Biochemist: The target is a DUF3168 domain-containing protein from Hyphomicrobiales, with this sequence: MSHDAGSQLLAALRARLVADAALEALLGGPGRIHDGPPRDAALPYLAIDTVAGRPIGGVGLDLVEHEIVVSAWSRAGGKREALALADRVDLSLAETPPAPAGHRLVSLRLDRRDARLARDRVTAIATLTFRAVTEAP

The starting design is a 93-residue minibinder: RRQQVFNLKIAARHFKALAQLVGDPTVIARLRAVARAPGDPAAAFRALVRDLIEKLGDRDEKAARFGEFLLDQGPDDPAILREFAREILRELQ

Modelled complex:
Amino acid sequence: MSHDAGSQLLAALRARLVADAALEALLGGPGRIHDGPPRDAALPYLAIDTVAGRPIGGVGLDLVEHEIVVSAWSRAGGKREALALADRVDLSLAETPPAPAGHRLVSLRLDRRDARLARDRVTAIATLTFRAVTEAP
Amino acid sequence: RRQQVFNLKIAARHFKALAQLVGDPTVIARLRAVARAPGDPAAAFRALVRDLIEKLGDRDEKAARFGEFLLDQGPDDPAILREFAREILRELQ
């Protein structure tokens, strides 16, 4: 395959979430889902970050384990909007799992969900941490 | 924690590879016990995986990580776990 598993998984996750009409409605329109932290992005928004994967398959089998962080950022007041966005992300991926090009998705699991206020005490951040495993063909 | 995806057929192929690398003669009988468990099979399945990791030792780091992946992120639902055991048995037979 010409692209690494992490890049393909990130692209598939973003494509899935971009295609979710309910999520777009909660975000207030298109262009709100970013690969990594954006600069000067309109709120609310989602940012997706894929931490480096590691091989886990033996005997000539190519499994890669990934950690994926999806964060929802909001300034609507309190944590409610950020948590609603995170809830929709979780449901969206369960309804229609991502399909990484040139790879098979073996496992996708939500490990952690939390929310906090940023240092400015106005911006709320809800964070989902997923664990995923992909198989190369 | 919530499992959005767990592909039983792919995971079973990798379990087979781990089991064959270890060569433990008790694996089929233990998988049958998991598949037929009237209650929650999780403890029996987890014990099997831990035993395979221990017997594997440091012979194959990636195979050990697959075993650890199953302990950490494998299915918790008893029905899915029984079906996973059946899928592994299909691969071994």

Where do they meet?

Structural biologist: The binder's first strand pairs with the target strand running from V106 to L110, beside target D90, L93 and A94. Binder helix 1 lies near target E135, and helix 4 extends from the target's P55 to G58 loop across to its R109. All structures and outcomes here are model predictions, untested by experiment.

Biochemist: Taking that binder as the working design, what does L to M at position 21 do?

Structural biologist: Predicted affinity is about the same. In helix 1, methionine rests against target V59, which leucine only grazes, but small contacts disappear elsewhere. The edit is not kept.

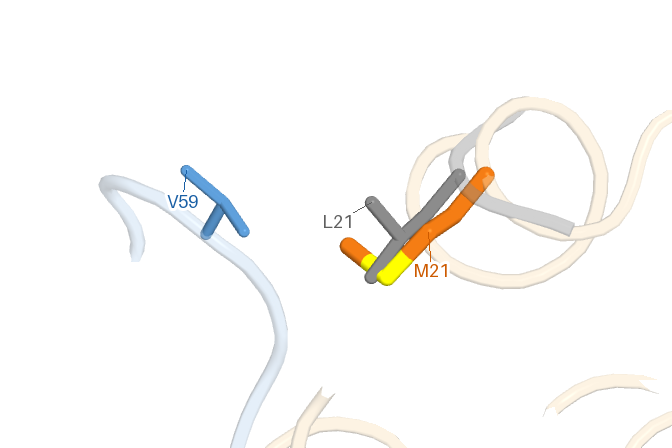
L to M at position 21 near target V59, with the old side chain gray, the new one orange and target residues blue. Each close-up shows one of several predicted models, with close polar atoms joined by dashes; the text goes by what most predictions agree on, which may be fewer bonds.

Biochemist: And Q to G at position 3?

Structural biologist: Computed binding hardly moves, so Q3 stays. This strand glutamine hydrogen-bonds to the backbone of target L108 and touches R109, while glycine just brushes A94. Those side-chain contacts seem dispensable.

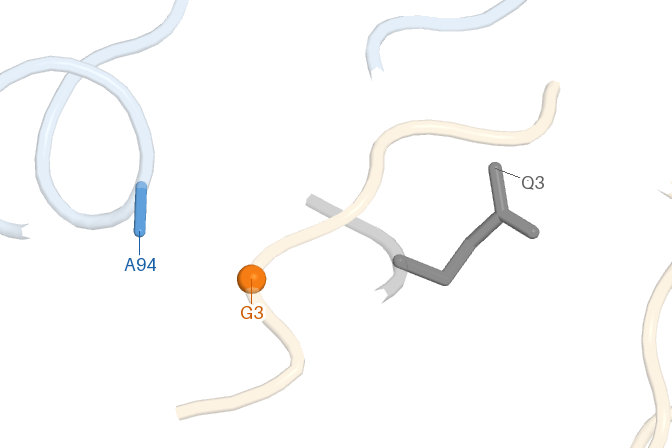
Q to G at position 3 near target A94, with the old binder overlaid on the new pose.

Biochemist: What about N to V at position 7 with R to K at position 65?

Structural biologist: The calculation is indifferent, and neither is kept. Valine, just after the strand, preserves asparagine's backbone hydrogen bond and contact with target V106. In helix 4, lysine still touches target I56 but loses arginine's hydrogen bond to the P55 backbone. It also avoids the like charge of target R54, perhaps compensating.

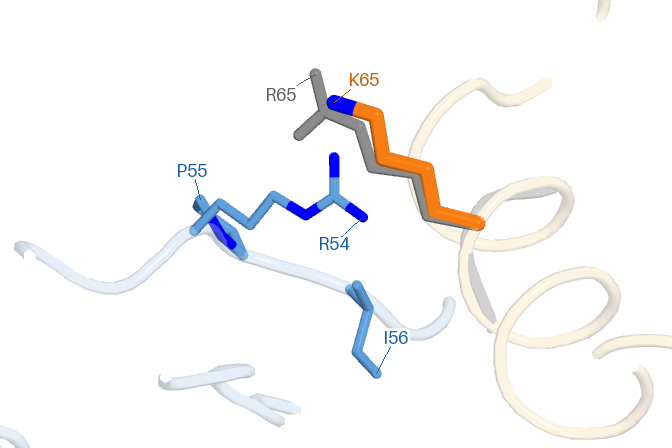
R to K at position 65, with target R54, P55 and I56.

Biochemist: F to V at position 6, with D to E at position 76?

Structural biologist: This variant is expected to reduce affinity and is dropped. Phenylalanine lies against target S107, which valine scarcely reaches, and the backbone bond from binder R2 to target L110 goes. Loop position 76 keeps its salt bridge to target R109. I suspect the lost ring, though the edits aren't separated.

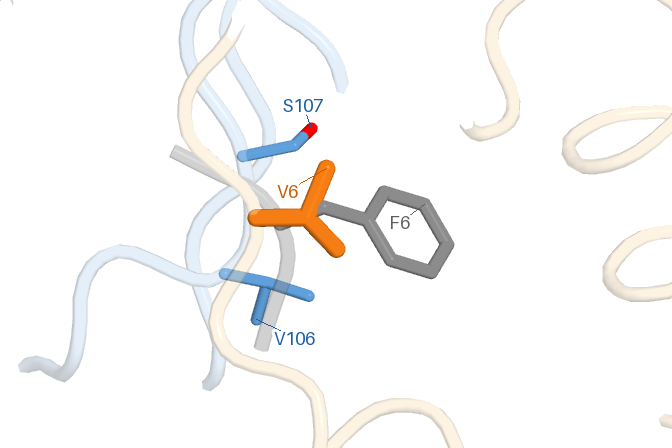
F to V at position 6, with target V106 and S107.

Biochemist: A to M at position 63?

Structural biologist: Computed binding goes up, and this becomes the working design. From helix 4, alanine hardly reaches target G57 and G58. Methionine settles against G58, and binder K62 gains a hydrogen bond to the target's G60 backbone. Glycines leave the backbone exposed, so a longer side chain may fit this loop better.

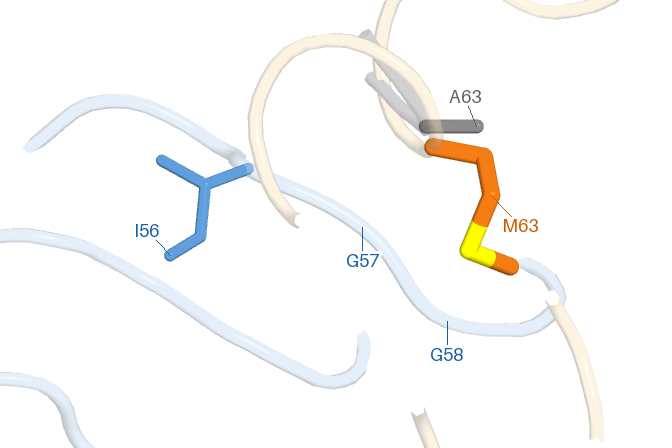
A to M at position 63, with target I56, G57 and G58.

Biochemist: R to M at position 1?

Structural biologist: Predicted affinity is essentially unchanged, so arginine remains. It touches target D111, while methionine touches both D111 and L110. A positive side chain seems unnecessary at this terminus.

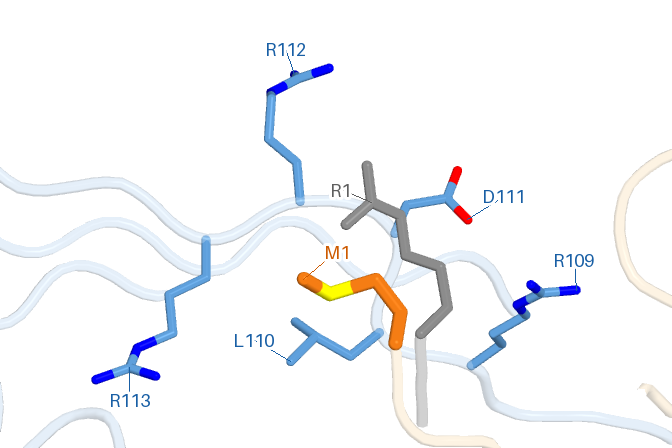
R to M at position 1, with target R109 through R113.

Biochemist: N to I at position 7?

Structural biologist: That is strongly disfavored by the calculation and discarded. Isoleucine keeps the same backbone bond and contact with target V106, and although binder K62 loses its bond to target G60, the contacts don't explain so large a drop. Since valine was tolerated in a paired variant, size may matter here.

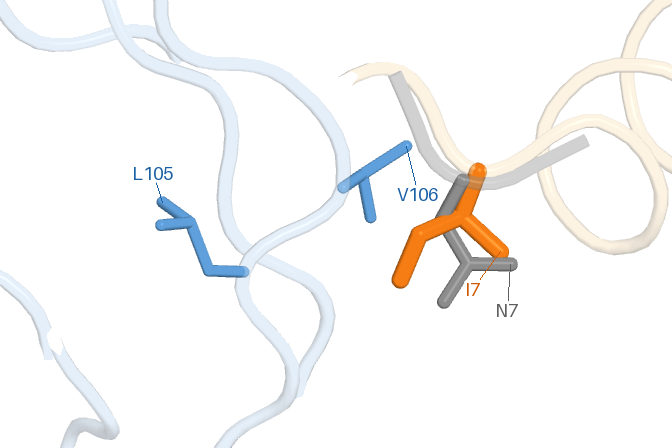
N to I at position 7, with target L105 and V106.

Biochemist: I to S at position 10, with H to F at position 14?

Structural biologist: Computed binding stays level, and neither is adopted. In helix 1, serine gives up isoleucine's contact with target R104, keeps V106 and hydrogen-bonds to E135. Phenylalanine loses histidine's bond to E135 but spreads from target L63 onto G57, G58 and D62. The two positions may simply trade roles.

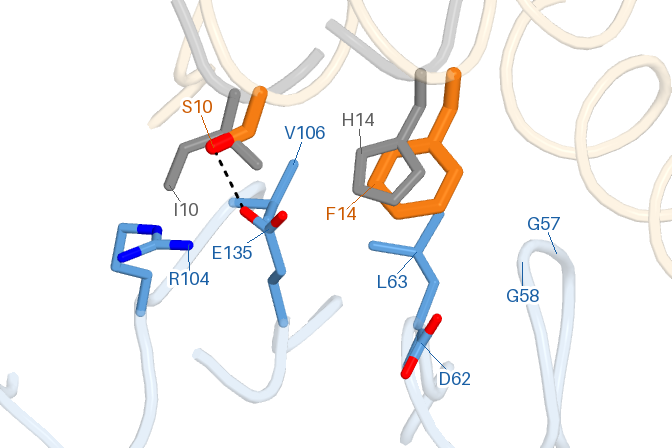
I to S at position 10 and H to F at position 14, with target G57, G58, D62, L63, R104, V106 and E135.

Biochemist: R to W at position 2, with R to N at position 13?

Structural biologist: Predicted affinity is lower, so both arginines stay. Tryptophan loses the strand's salt bridge to target D90 and its backbone bond to L110. Asparagine in helix 1 loses the salt bridge to target E135 and makes no lasting contact. Either edit could be responsible.

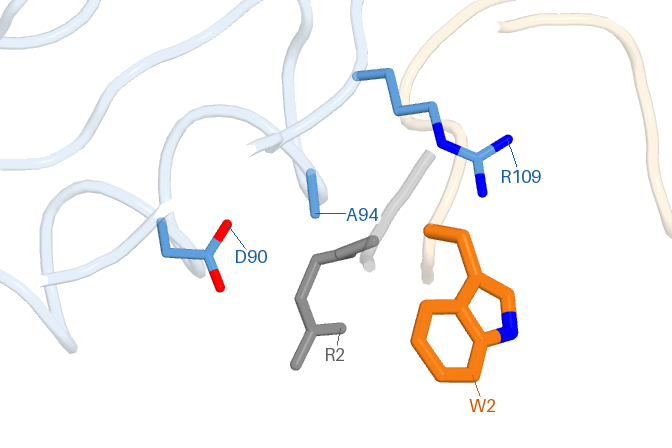
R to W at position 2, with target D90, A94 and R109.

Biochemist: R to Q at position 2?

Structural biologist: The calculation shows no real preference, and the working design stands. Glutamine also forfeits the bonds to target D90 and L110, so these seem expendable. That points to tryptophan's bulk or the loss of binder R13 as the previous variant's problem.

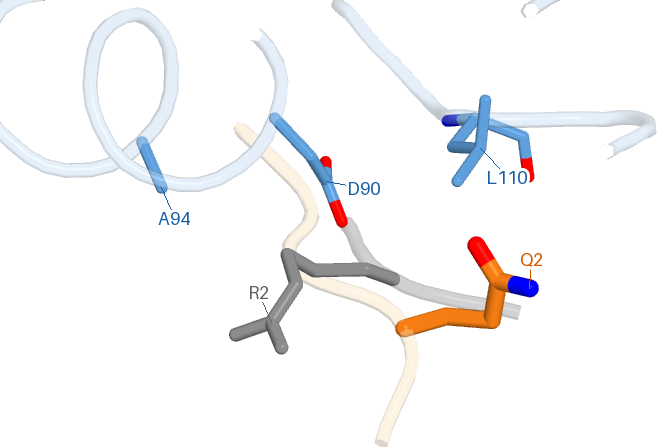
R to Q at position 2, with target D90, A94 and L110.

Biochemist: M to Q at position 63?

Structural biologist: Predicted affinity is similar, and methionine is retained. Glutamine only skims target G57 and G58, while binder K62 gains contact with G57. A long polar side chain apparently serves too, so methionine's hydrophobic contact with G58 is probably not the whole story.

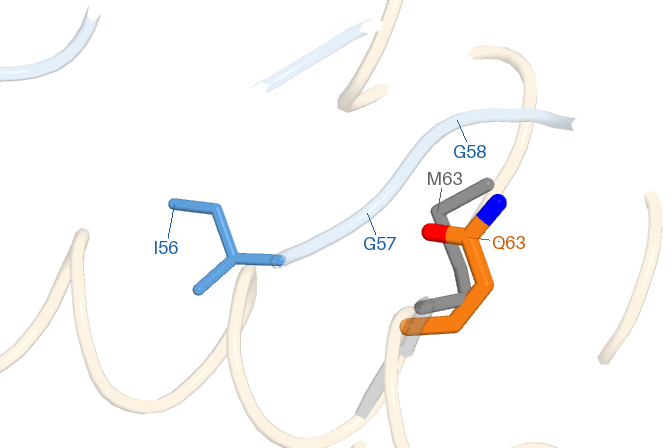
M to Q at position 63, with target I56, G57 and G58.

Biochemist: R to F at position 1, with I to L at position 10?

Structural biologist: The pair is computed to be unfavorable and is set aside. Phenylalanine touches target L110 instead of D111. Leucine keeps target R104 and V106 but loses E135. Both positions have tolerated other replacements, so side-chain shape may matter, but I can't say at which.

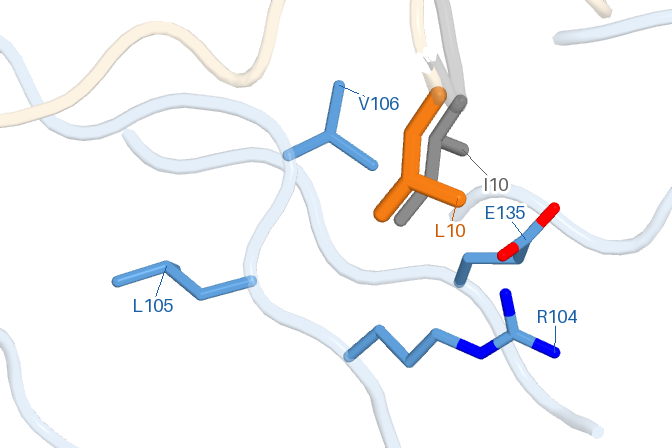
I to L at position 10, with target R104, L105, V106 and E135.

Biochemist: N to F at position 7?

Structural biologist: Computed binding goes down sharply, so asparagine stays. The ring adds contact with target L105 while keeping V106, but along the strand, binder R2 loses its backbone bond to target L110 and binder Q3 loses its contacts. As with isoleucine, a larger hydrophobic residue may be hard to accommodate where the strand ends.

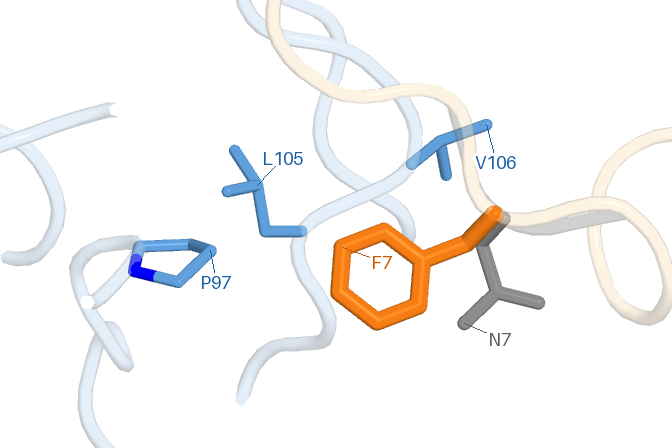
N to F at position 7, with target P97, L105 and V106.

Biochemist: V to N at position 5, with F to H at position 69?

Structural biologist: This variant is disfavored by the calculation and not kept. In the strand, asparagine gives up valine's contacts with target L105 and S107 and hydrogen-bonds to the L93 backbone. In helix 4, histidine keeps target I56 and V133 and bonds to E65 and S107. Both put polar groups against largely hydrophobic surfaces, where the new bonds may not repay the cost of shedding water.

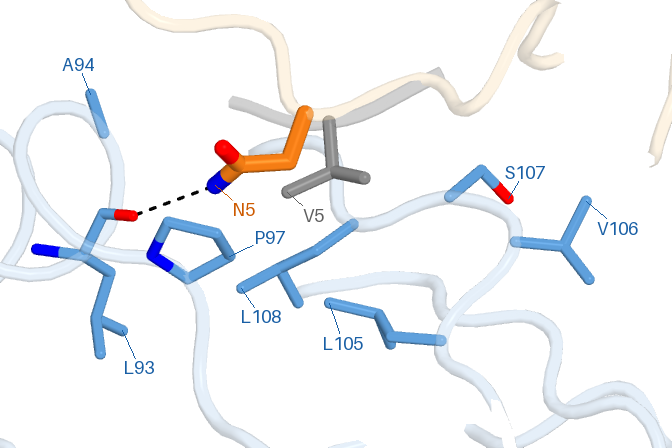
V to N at position 5, with target L93, A94, P97 and L105 through L108.

Biochemist: Q to F at position 4, with K to Q at position 62?

Structural biologist: Together they are expected to enhance affinity, and both enter the working design. At strand position 4, phenylalanine sacrifices glutamine's hydrogen bonds to target D90 and L110 but keeps the backbone pairing with L108. It lies against L93, A94 and L108 and also reaches L110 and F130, a hydrophobic patch that plausibly suits a ring. In helix 4, glutamine replaces lysine's bond to the target's G60 backbone with one to G57. Neither edit can be credited alone.

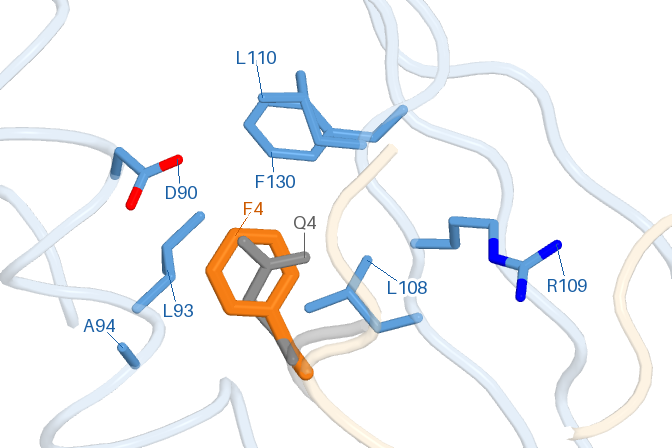
Q to F at position 4, with target D90, L93, A94, L108, R109, L110 and F130.

Biochemist: N to D at position 7?

Structural biologist: It is computed to be neutral and is not adopted. Aspartate is about asparagine's size and keeps the same backbone bond and contact with target V106. That fits a position more sensitive to bulk than to charge.

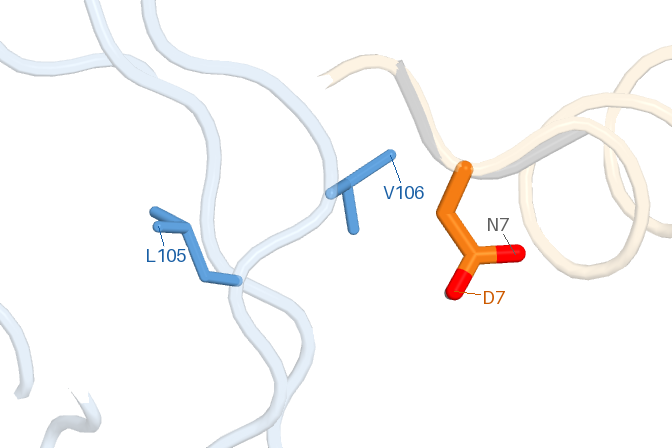
N to D at position 7, with target L105 and V106.

Biochemist: A to V at position 64, with G to S at position 74?

Structural biologist: Predicted affinity holds steady, and neither is carried forward. Position 64 in helix 4 makes no consistent target contact with either residue. Serine loses the loop glycine's backbone hydrogen bond to target R109, apparently at little cost.

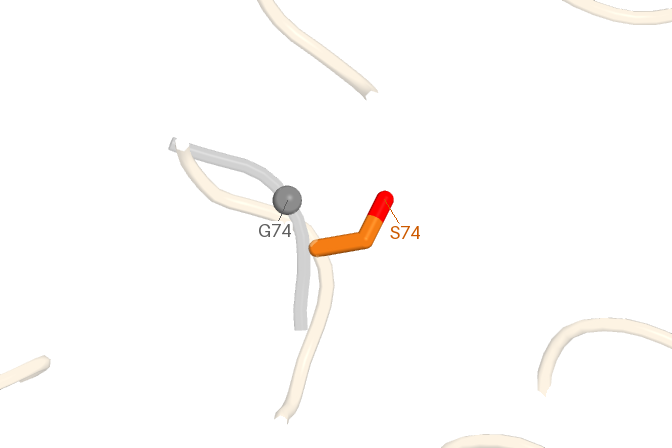
G to S at position 74, with no target residue near enough to be shown.

Biochemist: Q to L at position 62?

Structural biologist: Computed binding is much the same, so glutamine stays. Leucine still touches target P55 and G57 but loses I56 and the hydrogen bonds to G57. Those bonds therefore seem inessential, though this doesn't tell us whether removing lysine helped.

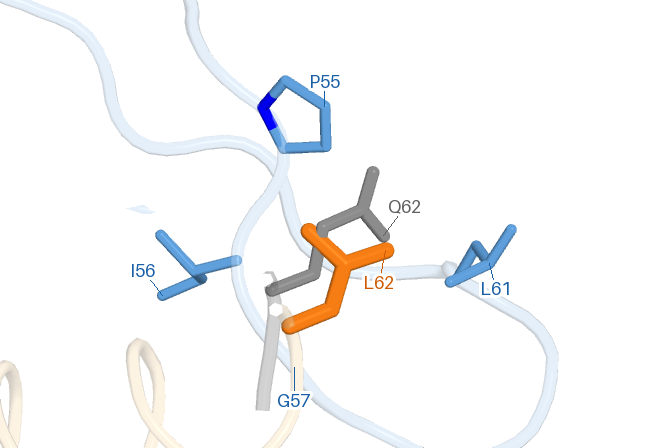
Q to L at position 62, with target P55, I56, G57 and L61.

Biochemist: Which design comes out best overall?

Structural biologist: The one carrying Q to F at position 4, K to Q at position 62 and A to M at position 63. Its predicted affinity is far higher than the starting design's, and its interface is modelled with confidence. Its sequence is: RRQFVFNLKIAARHFKALAQLVGDPTVIARLRAVARAPGDPAAAFRALVRDLIEKLGDRDEQMARFGEFLLDQGPDDPAILREFAREILRELQ

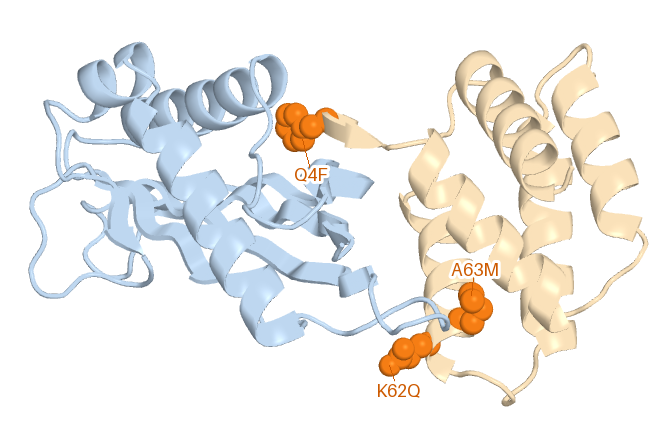
The final complex, with the target pale blue, the binder pale orange and side chains that differ from the start as orange spheres.

Biochemist: So what does this target want from a binder?

Structural biologist: The predictions favor a strand paired with target V106 to L110, carrying an aromatic residue at binder position 4 against the patch around target L93, L108 and F130. They also favor keeping binder V5, F6 and F69 hydrophobic and R13 near target E135, though all this rests on paired edits. Beside the target's glycine loop, position 63 does well with a long side chain such as methionine or glutamine, and position 62 accepts glutamine or leucine.

Position 7 should stay compact, like asparagine or aspartate, since isoleucine and phenylalanine there bring the largest predicted losses. Aromatics at positions 1 and 2 are doubtful, each appearing only in a disfavored pair. Avoid trading hydrophobic contact for hydrogen bonds at positions 5 and 69 together, and don't assume that an added contact means higher predicted affinity.